# Reading a helical minibinder against a bacterial peroxiredoxin

The target is the thioredoxin-dependent peroxiredoxin of *Mesoplasma lactucae* ATCC 49193.

Target sequence: MAKVLTDLNVKELSGTNGLVVFFYPRANAGPCSIEVNVFNHKLPDIQALGYNVVGVSLDDVKTNEEFAKKEGLNYDLVADHDQKVTKKFNDLGAFDIDGKHIPIAERTTYILDKDGNIQVTLKDVQPITAATDVIKAIEGIKK

Starting binder: SNNDDEALIMMKIKVKEYKEVVEIFDQYENDEDGDPDLLRKIIKKIDKNFDEVIEELEELFKKADPEAKEKFEDLKKEMEEPQRILRIIKRRLQ

Folding the sequences together gives this model.
Amino acid sequence: MAKVLTDLNVKELSGTNGLVVFFYPRANAGPCSIEVNVFNHKLPDIQALGYNVVGVSLDDVKTNEEFAKKEGLNYDLVADHDQKVTKKFNDLGAFDIDGKHIPIAERTTYILDKDGNIQVTLKDVQPITAATDVIKAIEGIKK
Amino acid sequence: SNNDDEALIMMKIKVKEYKEVVEIFDQYENDEDGDPDLLRKIIKKIDKNFDEVIEELEELFKKADPEAKEKFEDLKKEMEEPQRILRIIKRRLQ
């Protein structure tokens, strides 16, 4: 069962080579449901490359717990409701609609080494190819 | 009312998100290396989420002030084309 965390601890979450951190704008949104499922499907392949996976959004703990359960995720989520993790990665964006500014995490994936250094940044991620793009990027690092 | 205004903004976001889903599946449908079993699994989950959005729109419509009722009805109509396309994609995957 996936755990929902409130902070990103790279040392605790990392695999032997590092950690895939993917940000998603909104739990339970259709595009985000696609993204979390492709990561869930490819999780064994990513782990075989020495990387664990964690998802991050601004949604609160309750919302992300419901999302993880509903989608049957086998990796952890970070409920970054106070925006600290998202701001540290400079990944904060917004929906600006009808004069309202609704903060979100932009859909960006960061591939970190064990020490938390960013090896690869994947901006403007396409949800359906998100996990395959990560695998290709990791393979590019190793050689 | 203010409650109707907040709900309307959130439903506009959800409608936009489901239009994005249709675009994503159109792009993936053209990918010759696609995994049809994975796609069938994902689209089943998306279909359930879609139904929940429709139910939410219907509940908001019932509770809304008369002015807001028209706006929620417009959003429900905006969902018709994404629903139709999603059903076509679903049928092709079976």

The structures and outcomes described here are all computed; no affinity was measured.

## Helix 1 beside R26 and P31, with helix 2 alongside

The first step combined I9->N, E17->L, E20->Y and I42->V. Taken together, these substitutions appear to disfavor binding strongly, by prediction, so the starting design remained the parent sequence. In it, binder I9 packed on target D98 and K100, and E17 formed a salt bridge with target R26. N9 nearly lost its contact, and L17 kept only P31. Y20 still packed on P31, and V42 on I34 and N37. An uncharged leucine cannot pair with R26, which probably contributed.

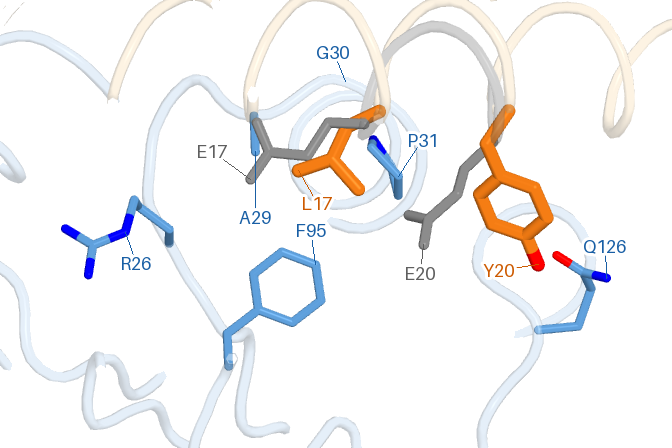
Close-up of E17->L and E20->Y near target R26, A29 and P31, with old side chains gray, new ones orange and target residues blue. Only one of the repeated predictions is pictured each time, with dashes for its possible hydrogen bonds; some don't hold up in repeat predictions, and the text doesn't count them.

The second step paired I9->N with K45->H. Relative to the parent sequence, the pair seems to disfavor complex formation by a wide margin in the model, and it was dropped. K45, on helix 2, had hydrogen-bonded to target N37 and made a salt bridge with E71; H45 kept only a hydrogen bond to E71. N9 shifted to I97. A shorter, less reliably charged side chain may suit acidic E71 poorly, but the loss cannot be divided between the two substitutions.

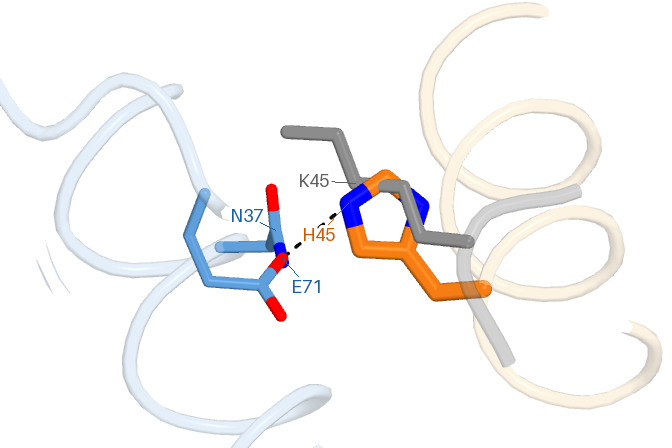
Close-up of K45->H with target N37 and E71.

The third step changed two helix 2 residues, L38->H and I46->W. The binder bearing them is predicted to engage the target about as tightly as the parent sequence does, and the parent was kept. H38 still packed on target H41 and added V38. W46 stayed on G30 but exchanged I34 for S33, while binder E52 lost its salt bridge with K70. The gains and losses may roughly cancel.

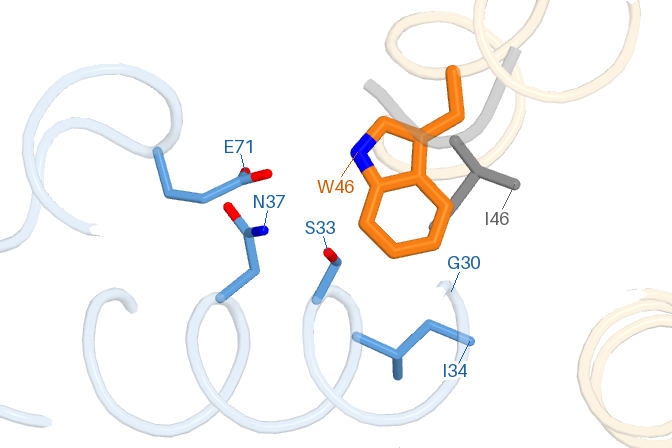
Close-up of I46->W with target G30, S33 and I34.

Next came K14->W, E17->R, E20->D and L38->V. Applied to the parent sequence, this set is predicted to disfavor binding strongly, and the parent stood. The model could not place this binder with confidence, so its new contacts cannot be read. Before the change, K14 packed on target R26, E17 was salt-bridged to it, E20 touched P31 and L38 packed on H41. R17 would put positive charge where E17 had met a positive partner, a plausible part of the problem.

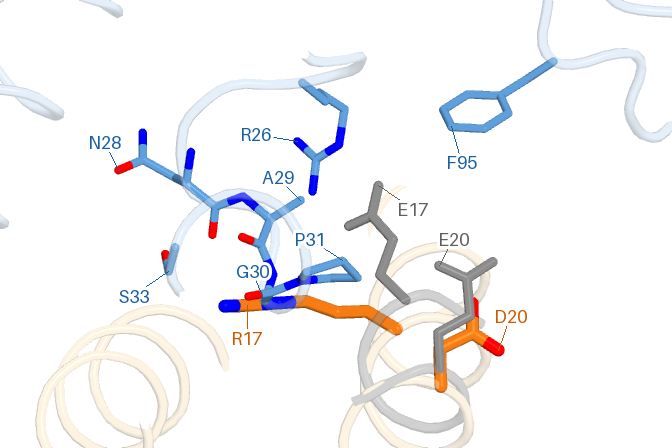
Close-up of E17->R and E20->D laid onto the earlier design's pose, with target R26, A29 and P31.

The following step joined I9->V, E17->D, E20->P and Y28->H. The combination likely disfavors complex formation, according to the prediction, and was not carried forward. V9 kept target K100 but lost D98. D17 touched A29 without the salt bridge to R26, and P20 all but lost P31. H28 still packed on I128. Proline fits poorly inside a helix, so P20 may have disturbed helix 1, though the other substitutions could also have contributed.

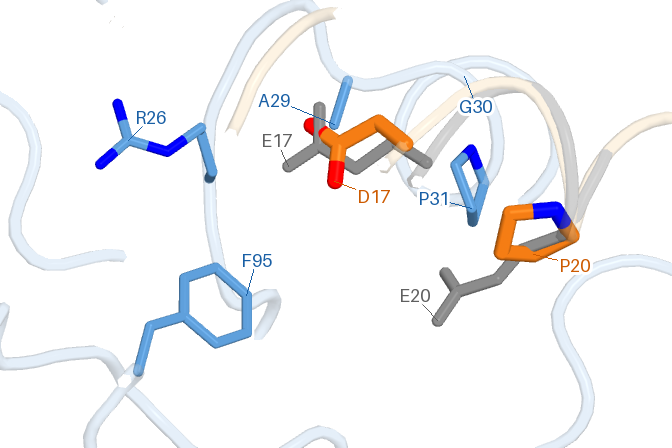
Close-up of E17->D and E20->P with target R26, A29 and P31.

## The F95 strand and the charges around R26

This step brought together I13->R, K14->T, N49->Q and F61->R. Taken together, they appear to favor binding, by prediction, and this binder became the new parent sequence. I13 had packed on target F95 and I97; R13 kept F95 and packed on R26, despite the like charges. T14 replaced K14's packing on R26 with a hydrogen bond. On helix 2, the hydrogen bond of residue 49 moved from K70 to S33. Residue 61 made no steady target contact before or after. Removing K14's positive charge beside R26 may have helped, but the contacts do not show which substitution mattered.

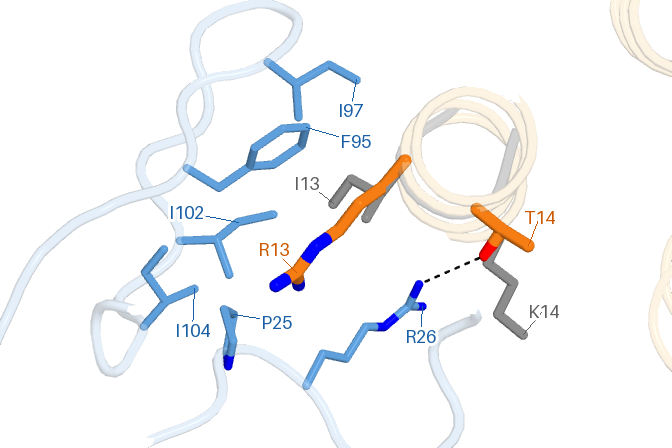
Close-up of I13->R and K14->T with target R26, F95 and I97.

From the new parent, the next step tried K16->R and E52->P. Relative to it, the pair seems to leave complex formation unaffected in the model, and the parent was retained. R16 packed on target F95 just as K16 had, both being long and positively charged. P52 lost the salt bridge that E52 made with K70, suggesting that this peripheral ion pair contributes little.

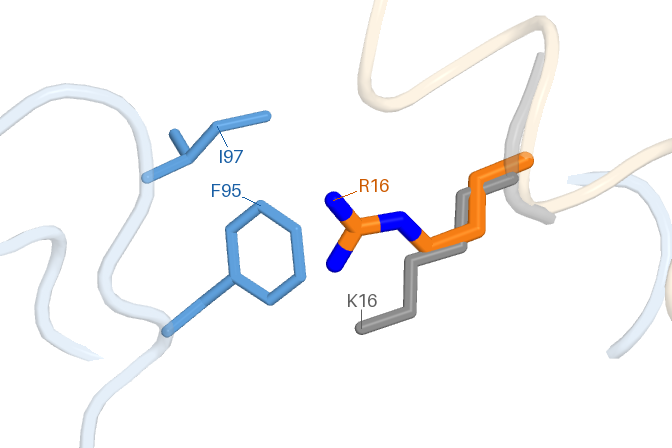
Close-up of K16->R with target F95 and I97.

Then came K12->E, K16->R, E17->A and D35->E. The binder bearing them is predicted to engage the target less tightly than the parent sequence does, so the parent stayed. K12 had packed on target I97 and formed a salt bridge with D98; E12 kept I97 but set like charges together at D98. A17 lost the salt bridge to R26 and most of the contact with P31. E35 kept its hydrogen bond to H41 and gained a salt bridge with K42. The reversed charge at position 12 is a likely liability.

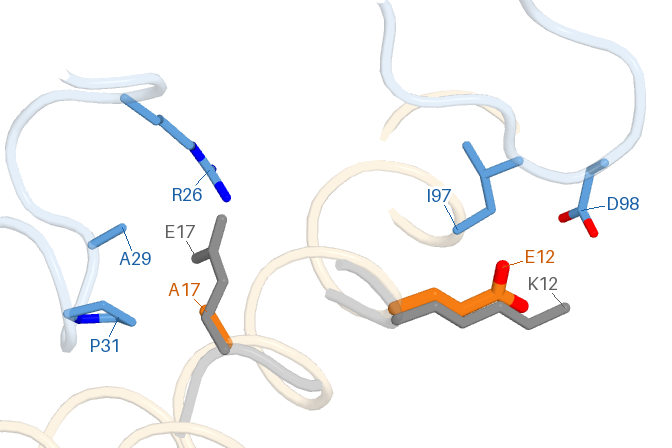
Close-up of K12->E and E17->A with target R26, P31, I97 and D98.

## I24 and its neighbors near I34 and P127

This step paired M10->F with I24->L, both on helix 1. Applied to the parent sequence, the pair is predicted to disfavor binding and was set aside. F10 packed on target R26, which M10 had scarcely met. I24 had packed on I34, Q126, P127 and I128, whereas L24 kept only P127. Leucine is as greasy as isoleucine but shaped differently, which may explain the poorer fit.

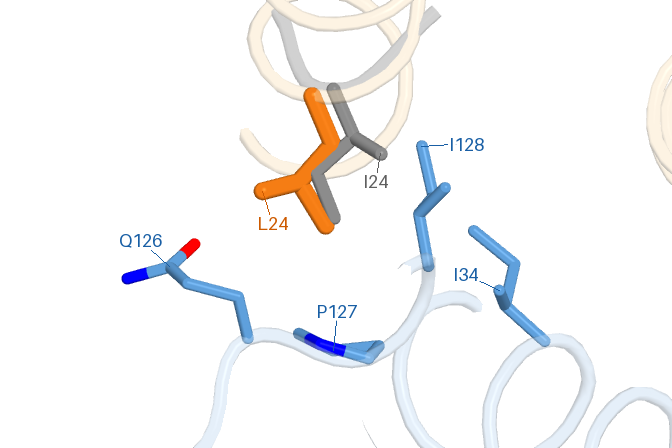
Close-up of I24->L with target I34, Q126, P127 and I128.

The next step combined T14->E, I24->Q, D35->R and L38->R. Together they likely disfavor complex formation, and the predicted drop is large; the parent sequence was unchanged. E14 gained a salt bridge with target R26, but Q24 made only faint contact with I128 and T129. R35 lost the hydrogen bond to H41, and R38 gave up V38 and H41 to sit near the like-charged K42. The whole pose shifted. Polar or charged groups replacing greasy ones at 24 and 38 are a plausible cause.

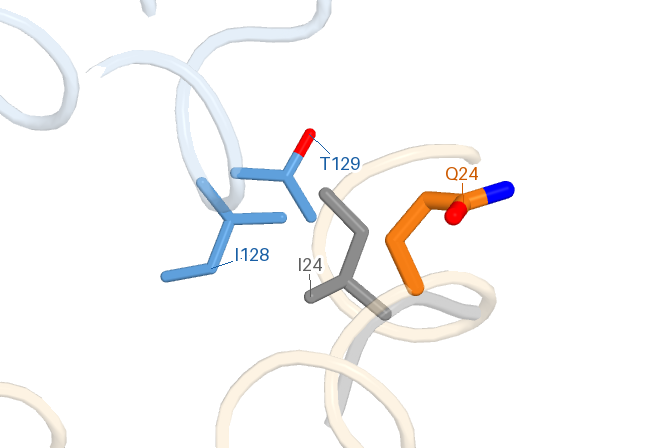
Close-up of I24->Q, with the old binder laid onto the new pose, and target I128 and T129.

Another step took I9->L, V21->A, F25->L and E78->Q. Taken together, these appear to be binding-neutral in the prediction, and the parent sequence was kept. L9 packed on target I97, D98 and K100, where I9 had reached only K100. A21, being smaller, kept G30 but lost P31 and I34. L25 still packed on I34, and residue 78 made no steady target contact either way. The gain at position 9 may offset the loss at 21.

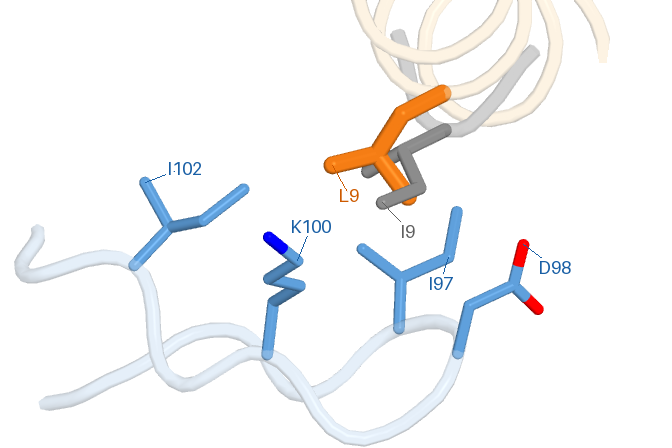
Close-up of I9->L with target I97, D98 and K100.

## K12, R13 and the strand from F95 to I102

Here M10->W was joined with K12->A. Relative to the parent sequence, the pair seems to disfavor complex formation strongly in the model, and it was rejected. W10 packed on target R26 and I102, but A12 lost both I97 and the salt bridge with D98, and R13 no longer packed on R26. Alanine offers neither the length nor the charge to replace K12, though the bulky tryptophan may share the blame.

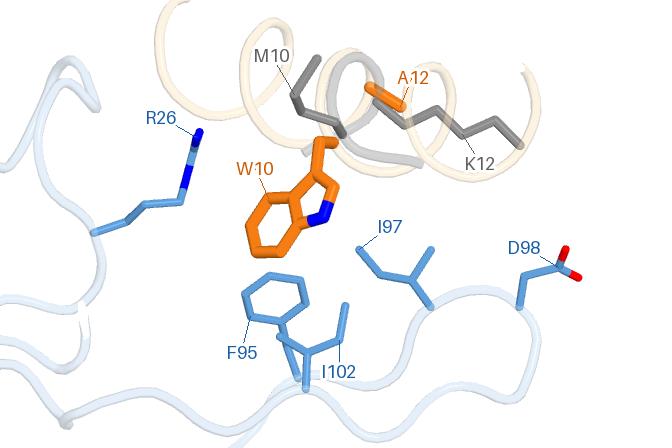
Close-up of M10->W and K12->A with target R26, I97, D98 and I102.

The next step changed R13->Y and K45->D. The binder bearing both is predicted to engage the target less tightly than the parent sequence does, and the parent held. Y13 still packed on target R26 and F95, and shed the like-charge contact. D45 lost the hydrogen bond to N37 and faced E71 with the same negative charge. That repulsion is the clearer suspect, though the step does not isolate it.

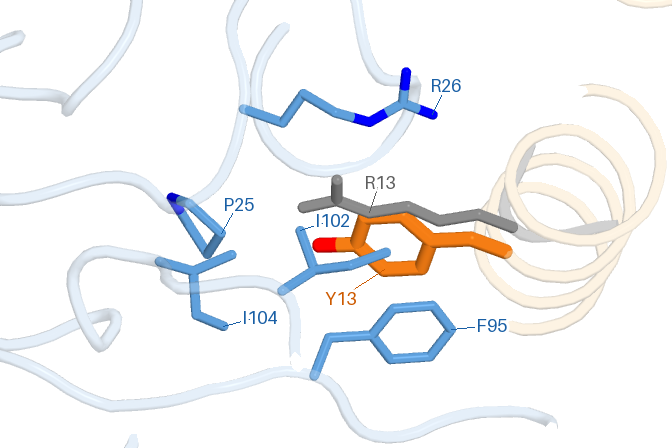
Close-up of R13->Y with target R26 and F95.

This step paired K12->H with I24->V. Applied to the parent sequence, it is predicted to disfavor binding, and it was left behind. H12 kept target I97 and a hydrogen bond to D98, but not the salt bridge. V24 packed only on I128, losing I34, Q126 and P127. Valine's smaller side chain probably fills this site less well.

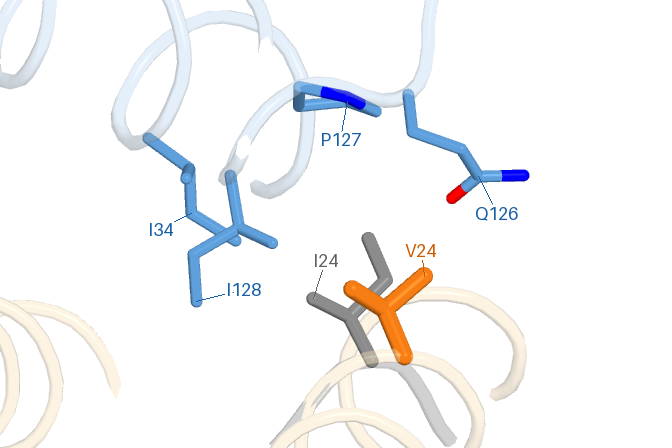
Close-up of I24->V with target I34, Q126, P127 and I128.

## Position 9, and helix 2 facing H41 and S33

The following step joined I9->L with K41->F. The pair likely favors complex formation, by prediction, and the binder carrying it became the new parent sequence. L9 again packed on target I97, D98 and K100. F41 packed on H41, which K41 had not steadily touched, while D35 lost its hydrogen bond to that same histidine. An aromatic ring beside H41 may be helpful, but the two substitutions were not separated.

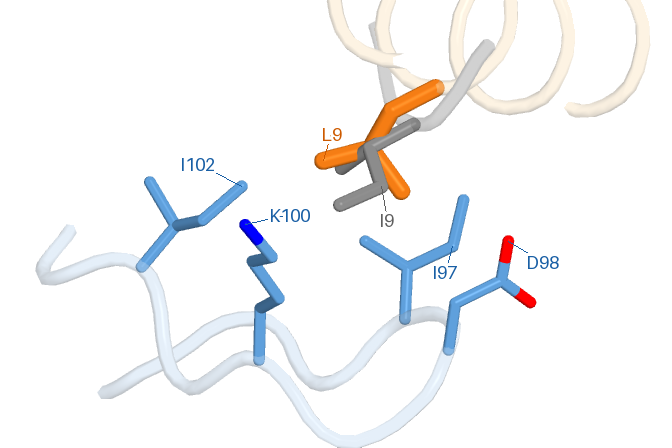
Close-up of I9->L with target I97, D98 and K100.

Against this new parent, M10->E was tried with F25->L. Together they appear to be binding-neutral in the model, so the parent sequence stayed. E10 formed a salt bridge with target R26, while L25 loosened its hold on I34 and I128. The added charge pairing may have offset the lost aromatic bulk.

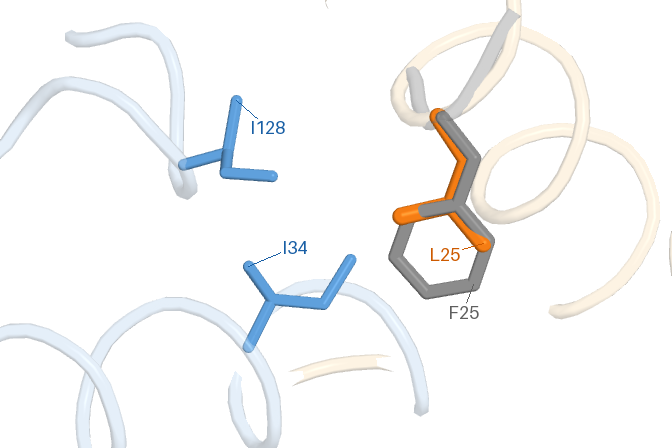
Close-up of F25->L with target I34 and I128.

Next were Y28->R, I46->F, Q49->M and E52->S. Relative to the parent sequence, the set seems to disfavor complex formation strongly, as predicted, and it was discarded. R28 kept target T129 but lost I128; F46 kept I34 but lost S33. M49 packed on G30 and S33 in place of a hydrogen bond to E71, and S52 lost the salt bridge with K70. Larger F46 may have crowded the helix, since I24 also lost I34.

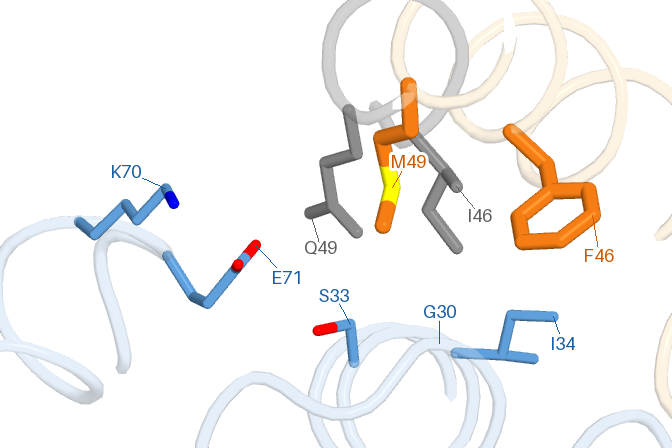
Close-up of I46->F and Q49->M with target G30, S33, I34 and E71.

The next step paired N3->K with M10->E. The resulting binder is predicted to engage the target as tightly as the parent sequence does, and the parent was kept. Residue 3 had no steady target contact in either form. E10 again formed a salt bridge with target R26, apparently without a net benefit; E17 and T14 already engage that arginine, which may be why.

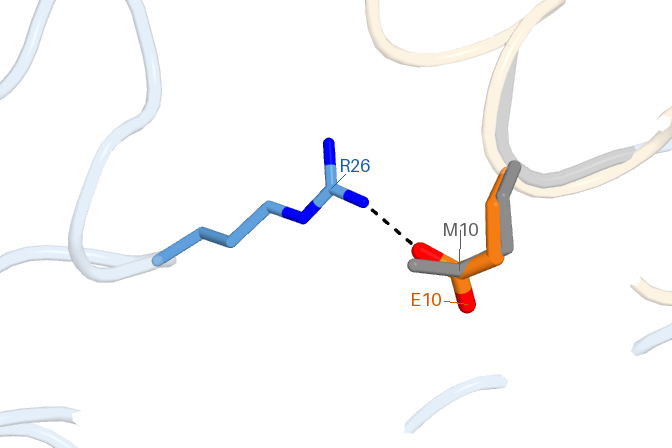
Close-up of M10->E with target R26.

## What this target wants from a binder

The best design overall is the parent sequence from the step that joined I9->L with K41->F. It also carries I13->R, K14->T, N49->Q and F61->R.

Final binder: SNNDDEALLMMKRTVKEYKEVVEIFDQYENDEDGDPDLLRFIIKKIDKQFDEVIEELEELRKKADPEAKEKFEDLKKEMEEPQRILRIIKRRLQ

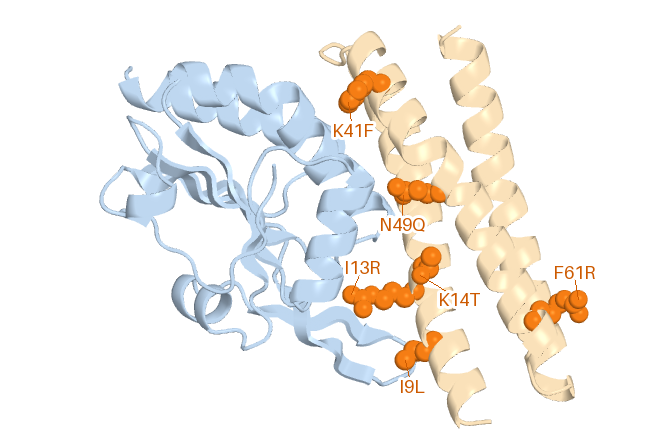
The whole final complex, with the target pale blue, the binder pale orange and the side chains that differ from the start shown as orange spheres.

The predictions favor a helix 1 that alternates greasy and charged contacts. At position 24, isoleucine looks best kept: leucine, valine and glutamine all lost contacts and all fell in weaker designs, though never alone. Position 9 favors a greasy side chain, with leucine reaching more of the target's I97–K100 strand than isoleucine; both steps with asparagine fared much worse.

Charge should complement the target. Binder K12 suits D98, and its replacements by E, A and H all came in losing steps. E17 suits R26, and L, R, D and A there did no better, again always in company. K45 suits E71, while H and D coincided with losses. A further acid at position 10 gained a salt bridge but no predicted advantage.

On helix 2, greasy residues at 38, 42 and 46 cover H41, N37 and I34, and F41 may add to that surface. Position 38 tolerated histidine in one step, but arginine near K42 is best avoided. The E52 salt bridge looks dispensable, since its loss cost nothing in one step. Because nearly every lesson comes from combined substitutions, single changes at 12, 17, 24, 41 and 45 would be the most informative tests.